The starting design is a nanobody that sits against PqqD, a peptide chaperone of pyrroloquinoline quinone biosynthesis from Alphaproteobacteria. None of these binders has been made or tested; structures and outcomes alike are computed.

Target sequence: MKDRILISEESVPKFSSHVKLEFNKQREQWVVLAPEKLMVPDETSVAILKFCDGKSTIRSIIDKLTAQYKAKREVISRDVTGLIQDLADKGFMVTVNEGQD

Starting design: EVQLVESGGRLVRTGGSLRLSCAASGYILSFSIMGWFRQAPGKEREVVAAISGSGGTTWYADSVKGRFTISRDNAKNTVYLQMNSLKPEDTAVYYCARGYIADYDLNDESDFHYWGQGTQVTVSS

Numbering is sequential along each chain, not by antibody convention, and all mutations are in the binder. Its CDR1 loop meets the target's helices, with Phe31 against target Thr44, Ile48 and Asp79. In CDR3, Ile101 rests among target Val32, Met39, Pro41 and Leu87, while binder Ala102 and Tyr104 pair with the target's backbone. Binder Arg98, Asp103 and Asp111 add salt bridges. This design is the first baseline, the best so far, on which mutations are made and judged.

## Design 1: positions 102 and 104

Alanine 102 changes to threonine and tyrosine 104 to arginine. The originals form backbone hydrogen bonds with target Val40 and Leu38 respectively, and the tyrosine also lies against both and hydrogen-bonds to target Arg27. It seems from the prediction that this variant binds less strongly than the baseline. Its placement is uncertain, but an arginine beside target Arg27 may be repelled.

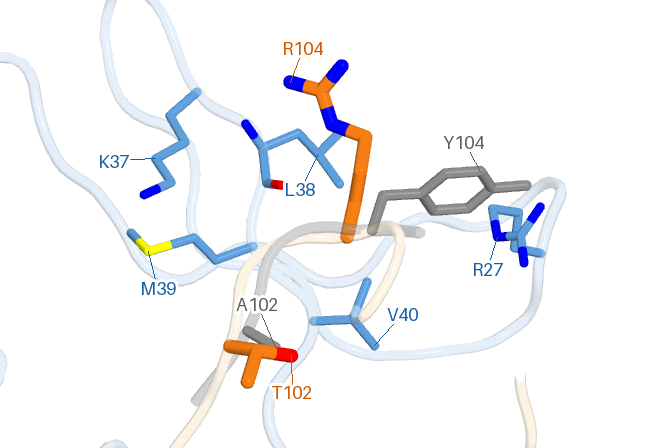
Tyrosine 104 to arginine and alanine 102 to threonine, overlaid on the earlier pose, with old side chains gray, new ones orange and target residues, including Arg27, Leu38 and Val40, blue. Each close-up shows one of several predicted models, with close polar atoms joined by dashes; only those that persist from model to model count as bonds in the text.

## Design 2: positions 26, 31 and 98

Glycine 26 changes to lysine, phenylalanine 31 to arginine and arginine 98 to asparagine. The glycine backbone hydrogen-bonds to target Arg78, the phenylalanine lies against the helices, and the original arginine pairs with target Asp79. In this model, the mutations appear to leave the nanobody worse at binding. No reliable pose emerges; removing the salt bridge is one plausible cause.

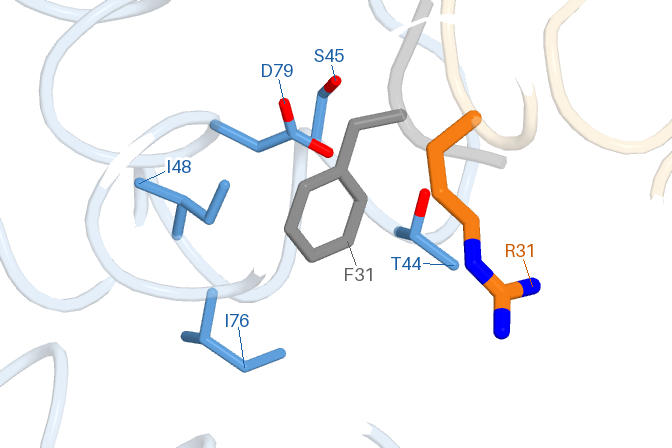
Phenylalanine 31 to arginine, overlaid on the earlier pose, near target Thr44, Ile48 and Asp79.

## Design 3: positions 26 and 104

Glycine 26 to lysine, next to target Arg78, is combined with tyrosine 104 to phenylalanine, next to target Arg27. Predicted recognition of the target is poorer. The new contacts cannot be assigned, but lysine may bring unwelcome positive charge toward Arg78 or restrict a backbone that glycine leaves flexible.

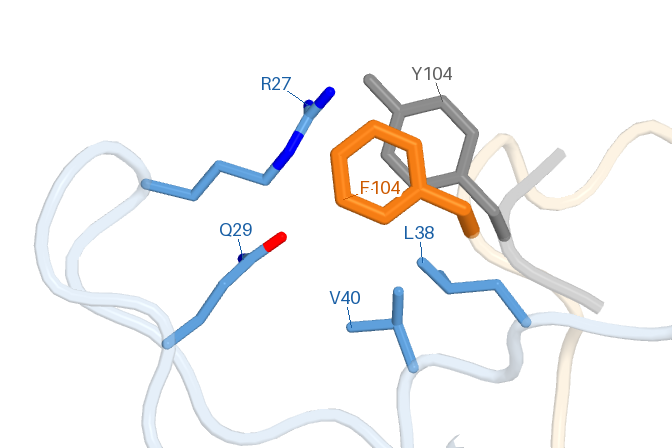
Tyrosine 104 to phenylalanine, with target Arg27, Leu38 and Val40.

## Design 4: positions 98 and 100

Arginine 98 changes to histidine and tyrosine 100 to asparagine. Both originals contact target Asp79, and the tyrosine also covers target Gly82, Leu83 and Asp86. The modelled variant seems to bind less strongly than the baseline, and its position is unresolved. Histidine, shorter and mostly neutral, probably cannot keep the salt bridge, while asparagine offers little nonpolar surface.

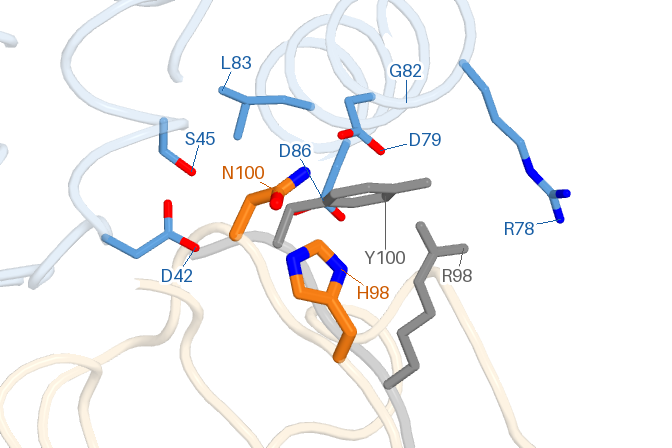
Tyrosine 100 to asparagine and arginine 98 to histidine, with target Asp79, Gly82 and Leu83.

## Design 5: positions 28 and 100

Isoleucine 28, which rests on target Val75, changes to valine, and tyrosine 100, on the same helix, to leucine. In this model, the nanobody appears no better or worse at binding, so the baseline stays.

Val28 only grazes target Val75. Leu100 keeps contact with target Leu83, and its backbone hydrogen-bonds to target Asp42 and Ser45, while binder Phe31 loses packing against target Thr44 and Asp79. These gains and losses may cancel.

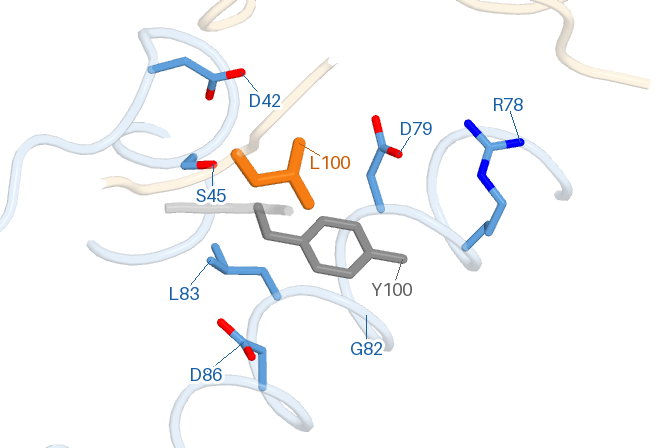
Tyrosine 100 to leucine, with target Asp42, Ser45 and Leu83.

## Design 6: positions 54 and 100

Serine 54, in CDR2 and just within reach of target Asp42, changes to leucine, and tyrosine 100, over target Gly82 and Leu83, to phenylalanine. Recognition is predicted to be poorer, with no dependable structure. Since position 100 accepts leucine in design 5, the lost tyrosine hydroxyl seems a less likely cause than nonpolar bulk near Asp42.

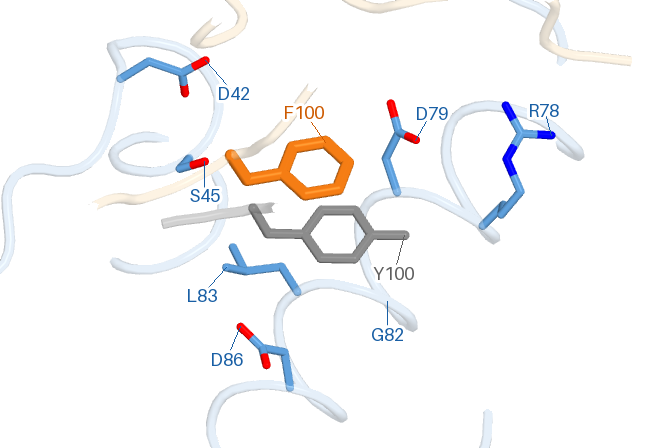
Tyrosine 100 to phenylalanine, with target Asp79, Leu83 and Asp86.

## Design 7: positions 103 and 111

Aspartate 103 changes to lysine and aspartate 111 to threonine. These acids form salt bridges with target Lys37 and Lys90 respectively. It seems that the computed variant binds less strongly than the baseline. Although its pose is uncertain, charge offers an explanation: one attraction would become a repulsion, and the other would vanish.

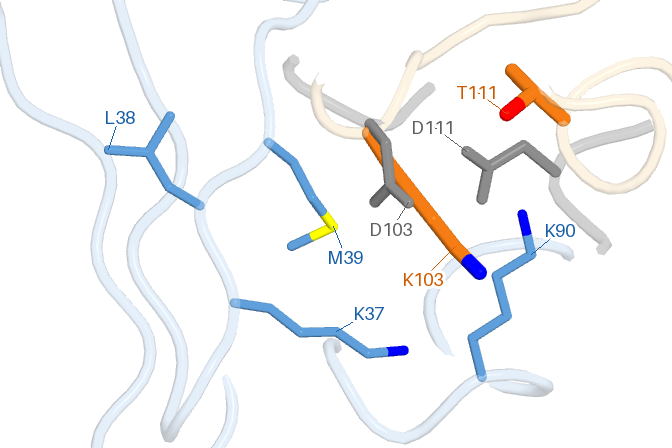
Aspartate 103 to lysine and aspartate 111 to threonine, with target Lys37 and Lys90.

## Design 8: positions 26 and 53

Glycines 26 and 53 both change to tyrosine. The first hydrogen-bonds to target Arg78, and the second brushes target Asp42. In this model, the pair appears to leave the nanobody worse at binding. It cannot be placed reliably, perhaps because large rings disturb turns shaped around glycine.

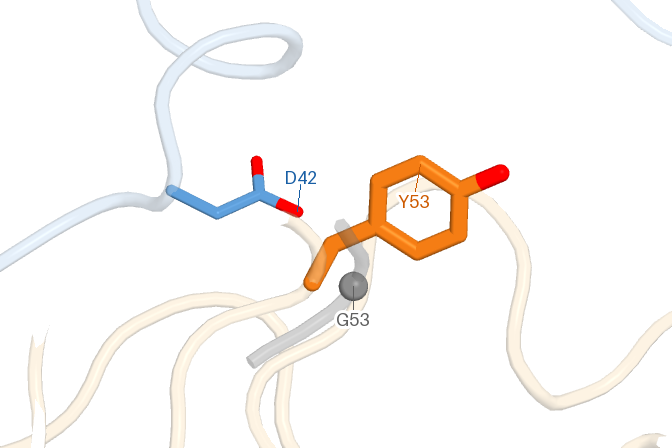
Glycine 53 to tyrosine, with target Asp42.

## Design 9: positions 52 and 54

Serine 52 changes to glycine and serine 54 to isoleucine. Both serines make only glancing contact with target Asp42. Predicted recognition is poorer, and no clear pose emerges. Such light contacts explain little, although this design shares a nonpolar residue at position 54 with design 6.

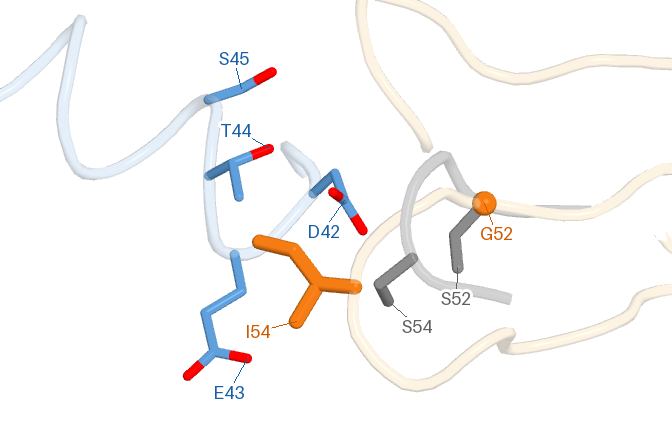
Serine 54 to isoleucine and serine 52 to glycine, overlaid on the earlier pose, near target Asp42 and Glu43.

## Design 10: positions 31 and 104

Phenylalanine 31, against target Thr44, Ile48 and Asp79, changes to methionine, and tyrosine 104, against target Arg27, Leu38 and Val40, to phenylalanine. The modelled variant seems to bind about as strongly as the baseline, which is retained.

Met31 only skims target Asp42 and Thr44, Phe104 scarcely reaches target Val40, and binder Ser30 loses its backbone bond to target Thr44. These thinner contacts do not explain the tie. The result does suggest that Lys26 is the liability in design 3.

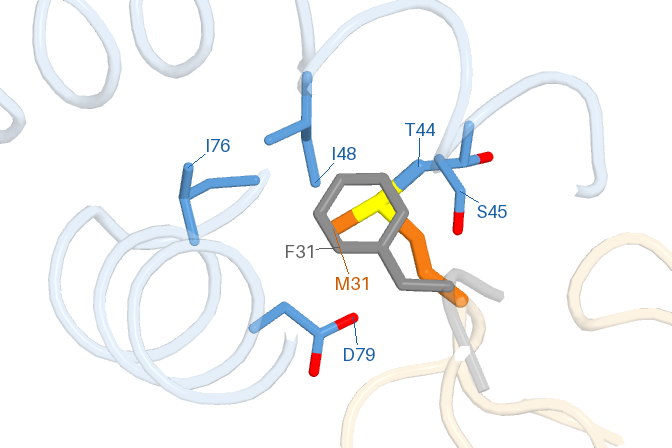
Phenylalanine 31 to methionine, with target Thr44, Ile48 and Asp79.

## Design 11: positions 29 and 33

Leucine 29 changes to phenylalanine and isoleucine 33 to leucine. Neither original touches the target consistently. In this model, the mutations appear to leave the nanobody far better at binding, and it becomes the baseline.

Phe29 nestles among target Thr44, Ile48, Tyr69, Ile76 and Asp79, with backbone hydrogen bonds to Thr44 and Asp79. Its neighbours adjust: binder Tyr27 gains packing on target Ala71 and Val75, binder Ile28 leaves Val75, binder Ser30 switches its backbone bond from Thr44 to Asp79, and binder Phe31 loosens from Thr44. Leu33 has no lasting contact, so the ring filling a largely nonpolar pocket is the likelier cause, although neither mutation is tried alone.

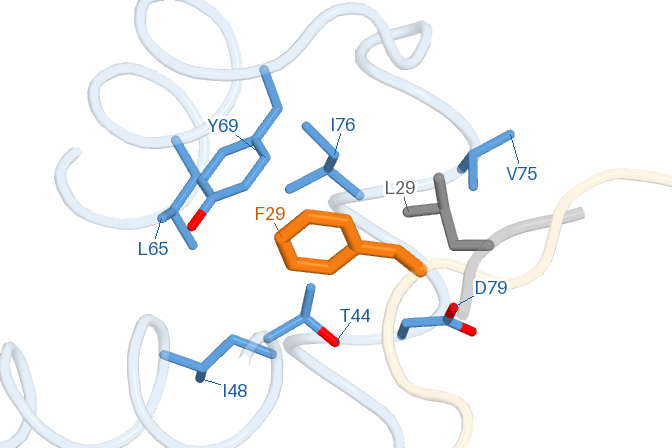
Leucine 29 to phenylalanine, with target Ile48, Tyr69 and Ile76.

## Design 12: positions 28, 100 and 104

Isoleucine 28 changes to asparagine, tyrosine 100 to leucine and tyrosine 104 to glutamate. In the new baseline, Ile28 grazes target Arg78 and Asp79, Tyr100 covers target Gly82 and Leu83, and Tyr104 lies on target Arg27 and Leu38. Predicted recognition is far poorer, with no trustworthy pose. As leucine 100 is tolerated in design 5, suspicion falls on the two polar replacements.

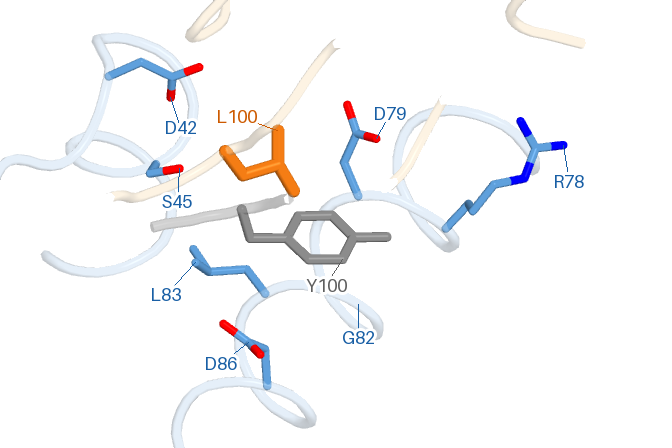
Tyrosine 100 to leucine, with target Gly82 and Leu83.

## Design 13: positions 30 and 57

Serine 30 changes to glycine and threonine 57 to asparagine. The serine hydrogen-bonds to target Ser45 and Asp79, while the threonine has no stable contact. It seems from the prediction that this variant binds more strongly, and both mutations join the baseline.

Gly30 just reaches target Thr44, Asn57 brushes target Val40, and binder Ile101 loses a backbone bond to target Lys90. The contacts do not account for the gain; glycine may let the loop settle around binder Phe29.

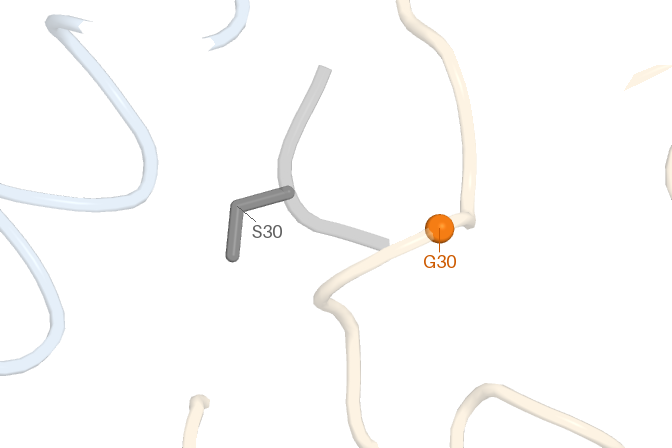
Serine 30 to glycine, with the old binder overlaid on the new pose and no target residue close enough to draw.

## Design 14: positions 30, 98 and 110

Glycine 30 changes to arginine, arginine 98 to threonine and serine 110 to tyrosine. Gly30 and Ser110 lightly touch target Thr44 and Lys90 respectively, and Arg98 pairs with target Asp79. In this model, the nanobody appears far worse at binding. Its placement is unclear, but the lost salt bridge and crowding by two large side chains could each contribute.

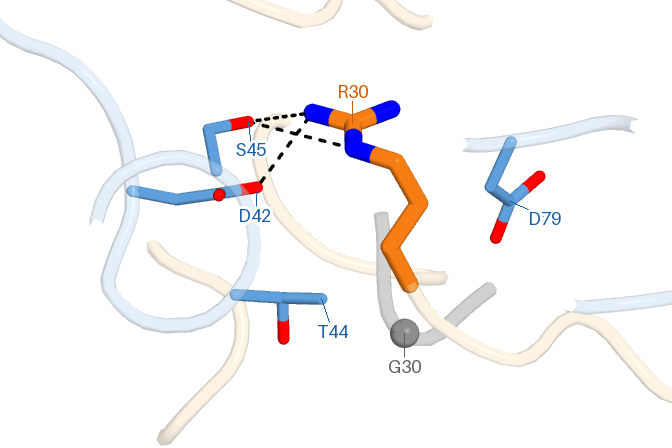
Glycine 30 to arginine, with target Thr44, Ser45 and Asp79.

## Design 15: positions 27, 57 and 100

Tyrosine 27 changes to tryptophan, asparagine 57 to serine and tyrosine 100 to asparagine. The first two originals skim target Arg78 and Val40 respectively, while the third covers target Asp79, Gly82 and Leu83. Computed recognition is far poorer, and the contacts are unresolved. As in design 4, asparagine may be too small and polar for that helical surface.

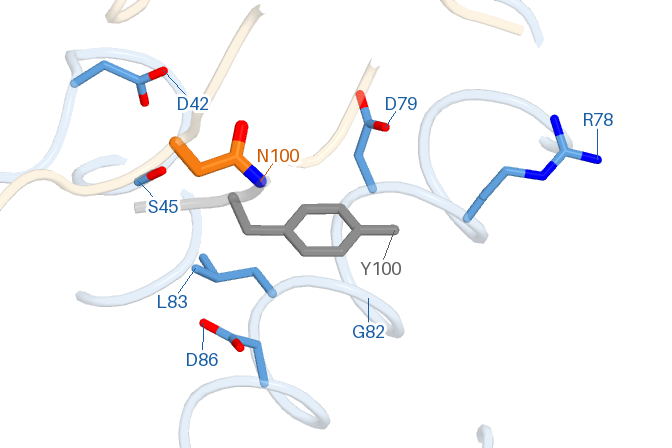
Tyrosine 100 to asparagine, with target Asp79, Gly82 and Leu83.

## Design 16: positions 31, 106 and 113

Phenylalanine 31 changes to proline, leucine 106 to glycine and histidine 113 to lysine. In this baseline, Phe31 rests on target Thr44, Leu106 has no persistent contact, and His113 hydrogen-bonds to target Asp86. The modelled variant seems to bind more strongly, and all three mutations are kept.

Lys113 forms a salt bridge with target Asp86, Pro31 grazes target Asp42 and Thr44, and Gly106 makes no steady contact. Binder Ile101 gains packing on target Val32. The new bridge and packing may outweigh two close approaches of like charge, binder Lys113 to target Lys90 and binder Arg98 to target Arg78, but no single mutation can be credited.

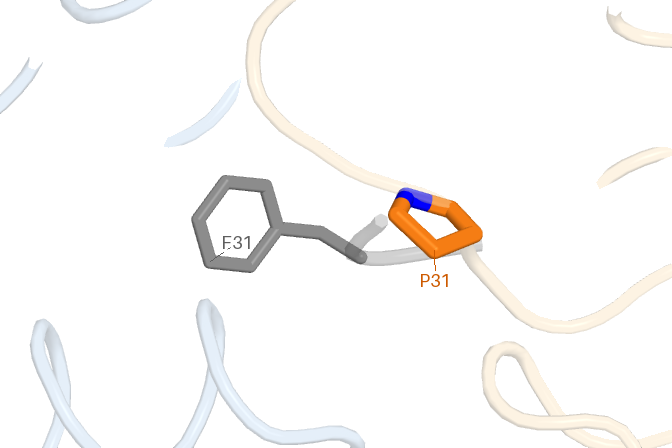
Phenylalanine 31 to proline, with the old binder overlaid on the new pose and no target residue close enough to draw.

## What the target favors

Design 16 is the best overall, with a confidently modelled interface and far better predicted binding than the start. It carries Phe29, Gly30, Pro31, Leu33, Asn57, Gly106 and Lys113.

Final design: EVQLVESGGRLVRTGGSLRLSCAASGYIFGPSLMGWFRQAPGKEREVVAAISGSGGNTWYADSVKGRFTISRDNAKNTVYLQMNSLKPEDTAVYYCARGYIADYDGNDESDFKYWGQGTQVTVSS

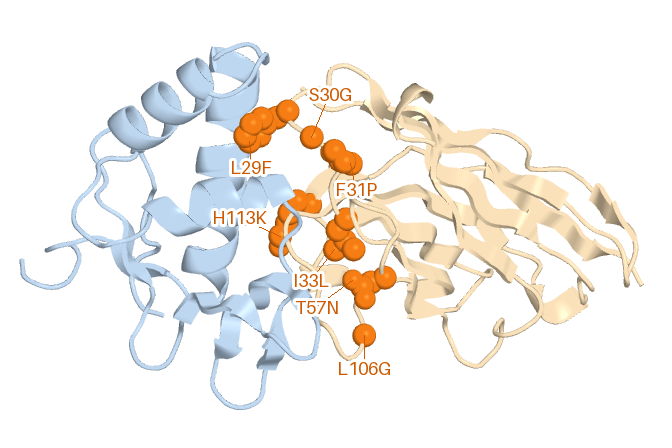
The final complex, with the target pale blue, the binder pale orange and side chains that differ from the start as orange spheres.

Because the mutations come in groups, each position's preference is an inference. In CDR1, the predictions favor an aromatic ring at position 29, against target Ile48, Tyr69 and Ile76, followed by compact residues. In CDR3, they favor substantial nonpolar surface at 100 and 101, an aromatic ring at 104, and backbone pairing from 102 and 104 to target Val40 and Leu38. They also favor complementary charge: positive at 98 and 113 for target Asp79 and Asp86, and negative at 103 and 111 for target Lys37 and Lys90.

The predictions disfavor breaking those salt bridges, placing asparagine at binder position 100 or a charge at 104, and adding bulk at 26, 30, 53 or 54.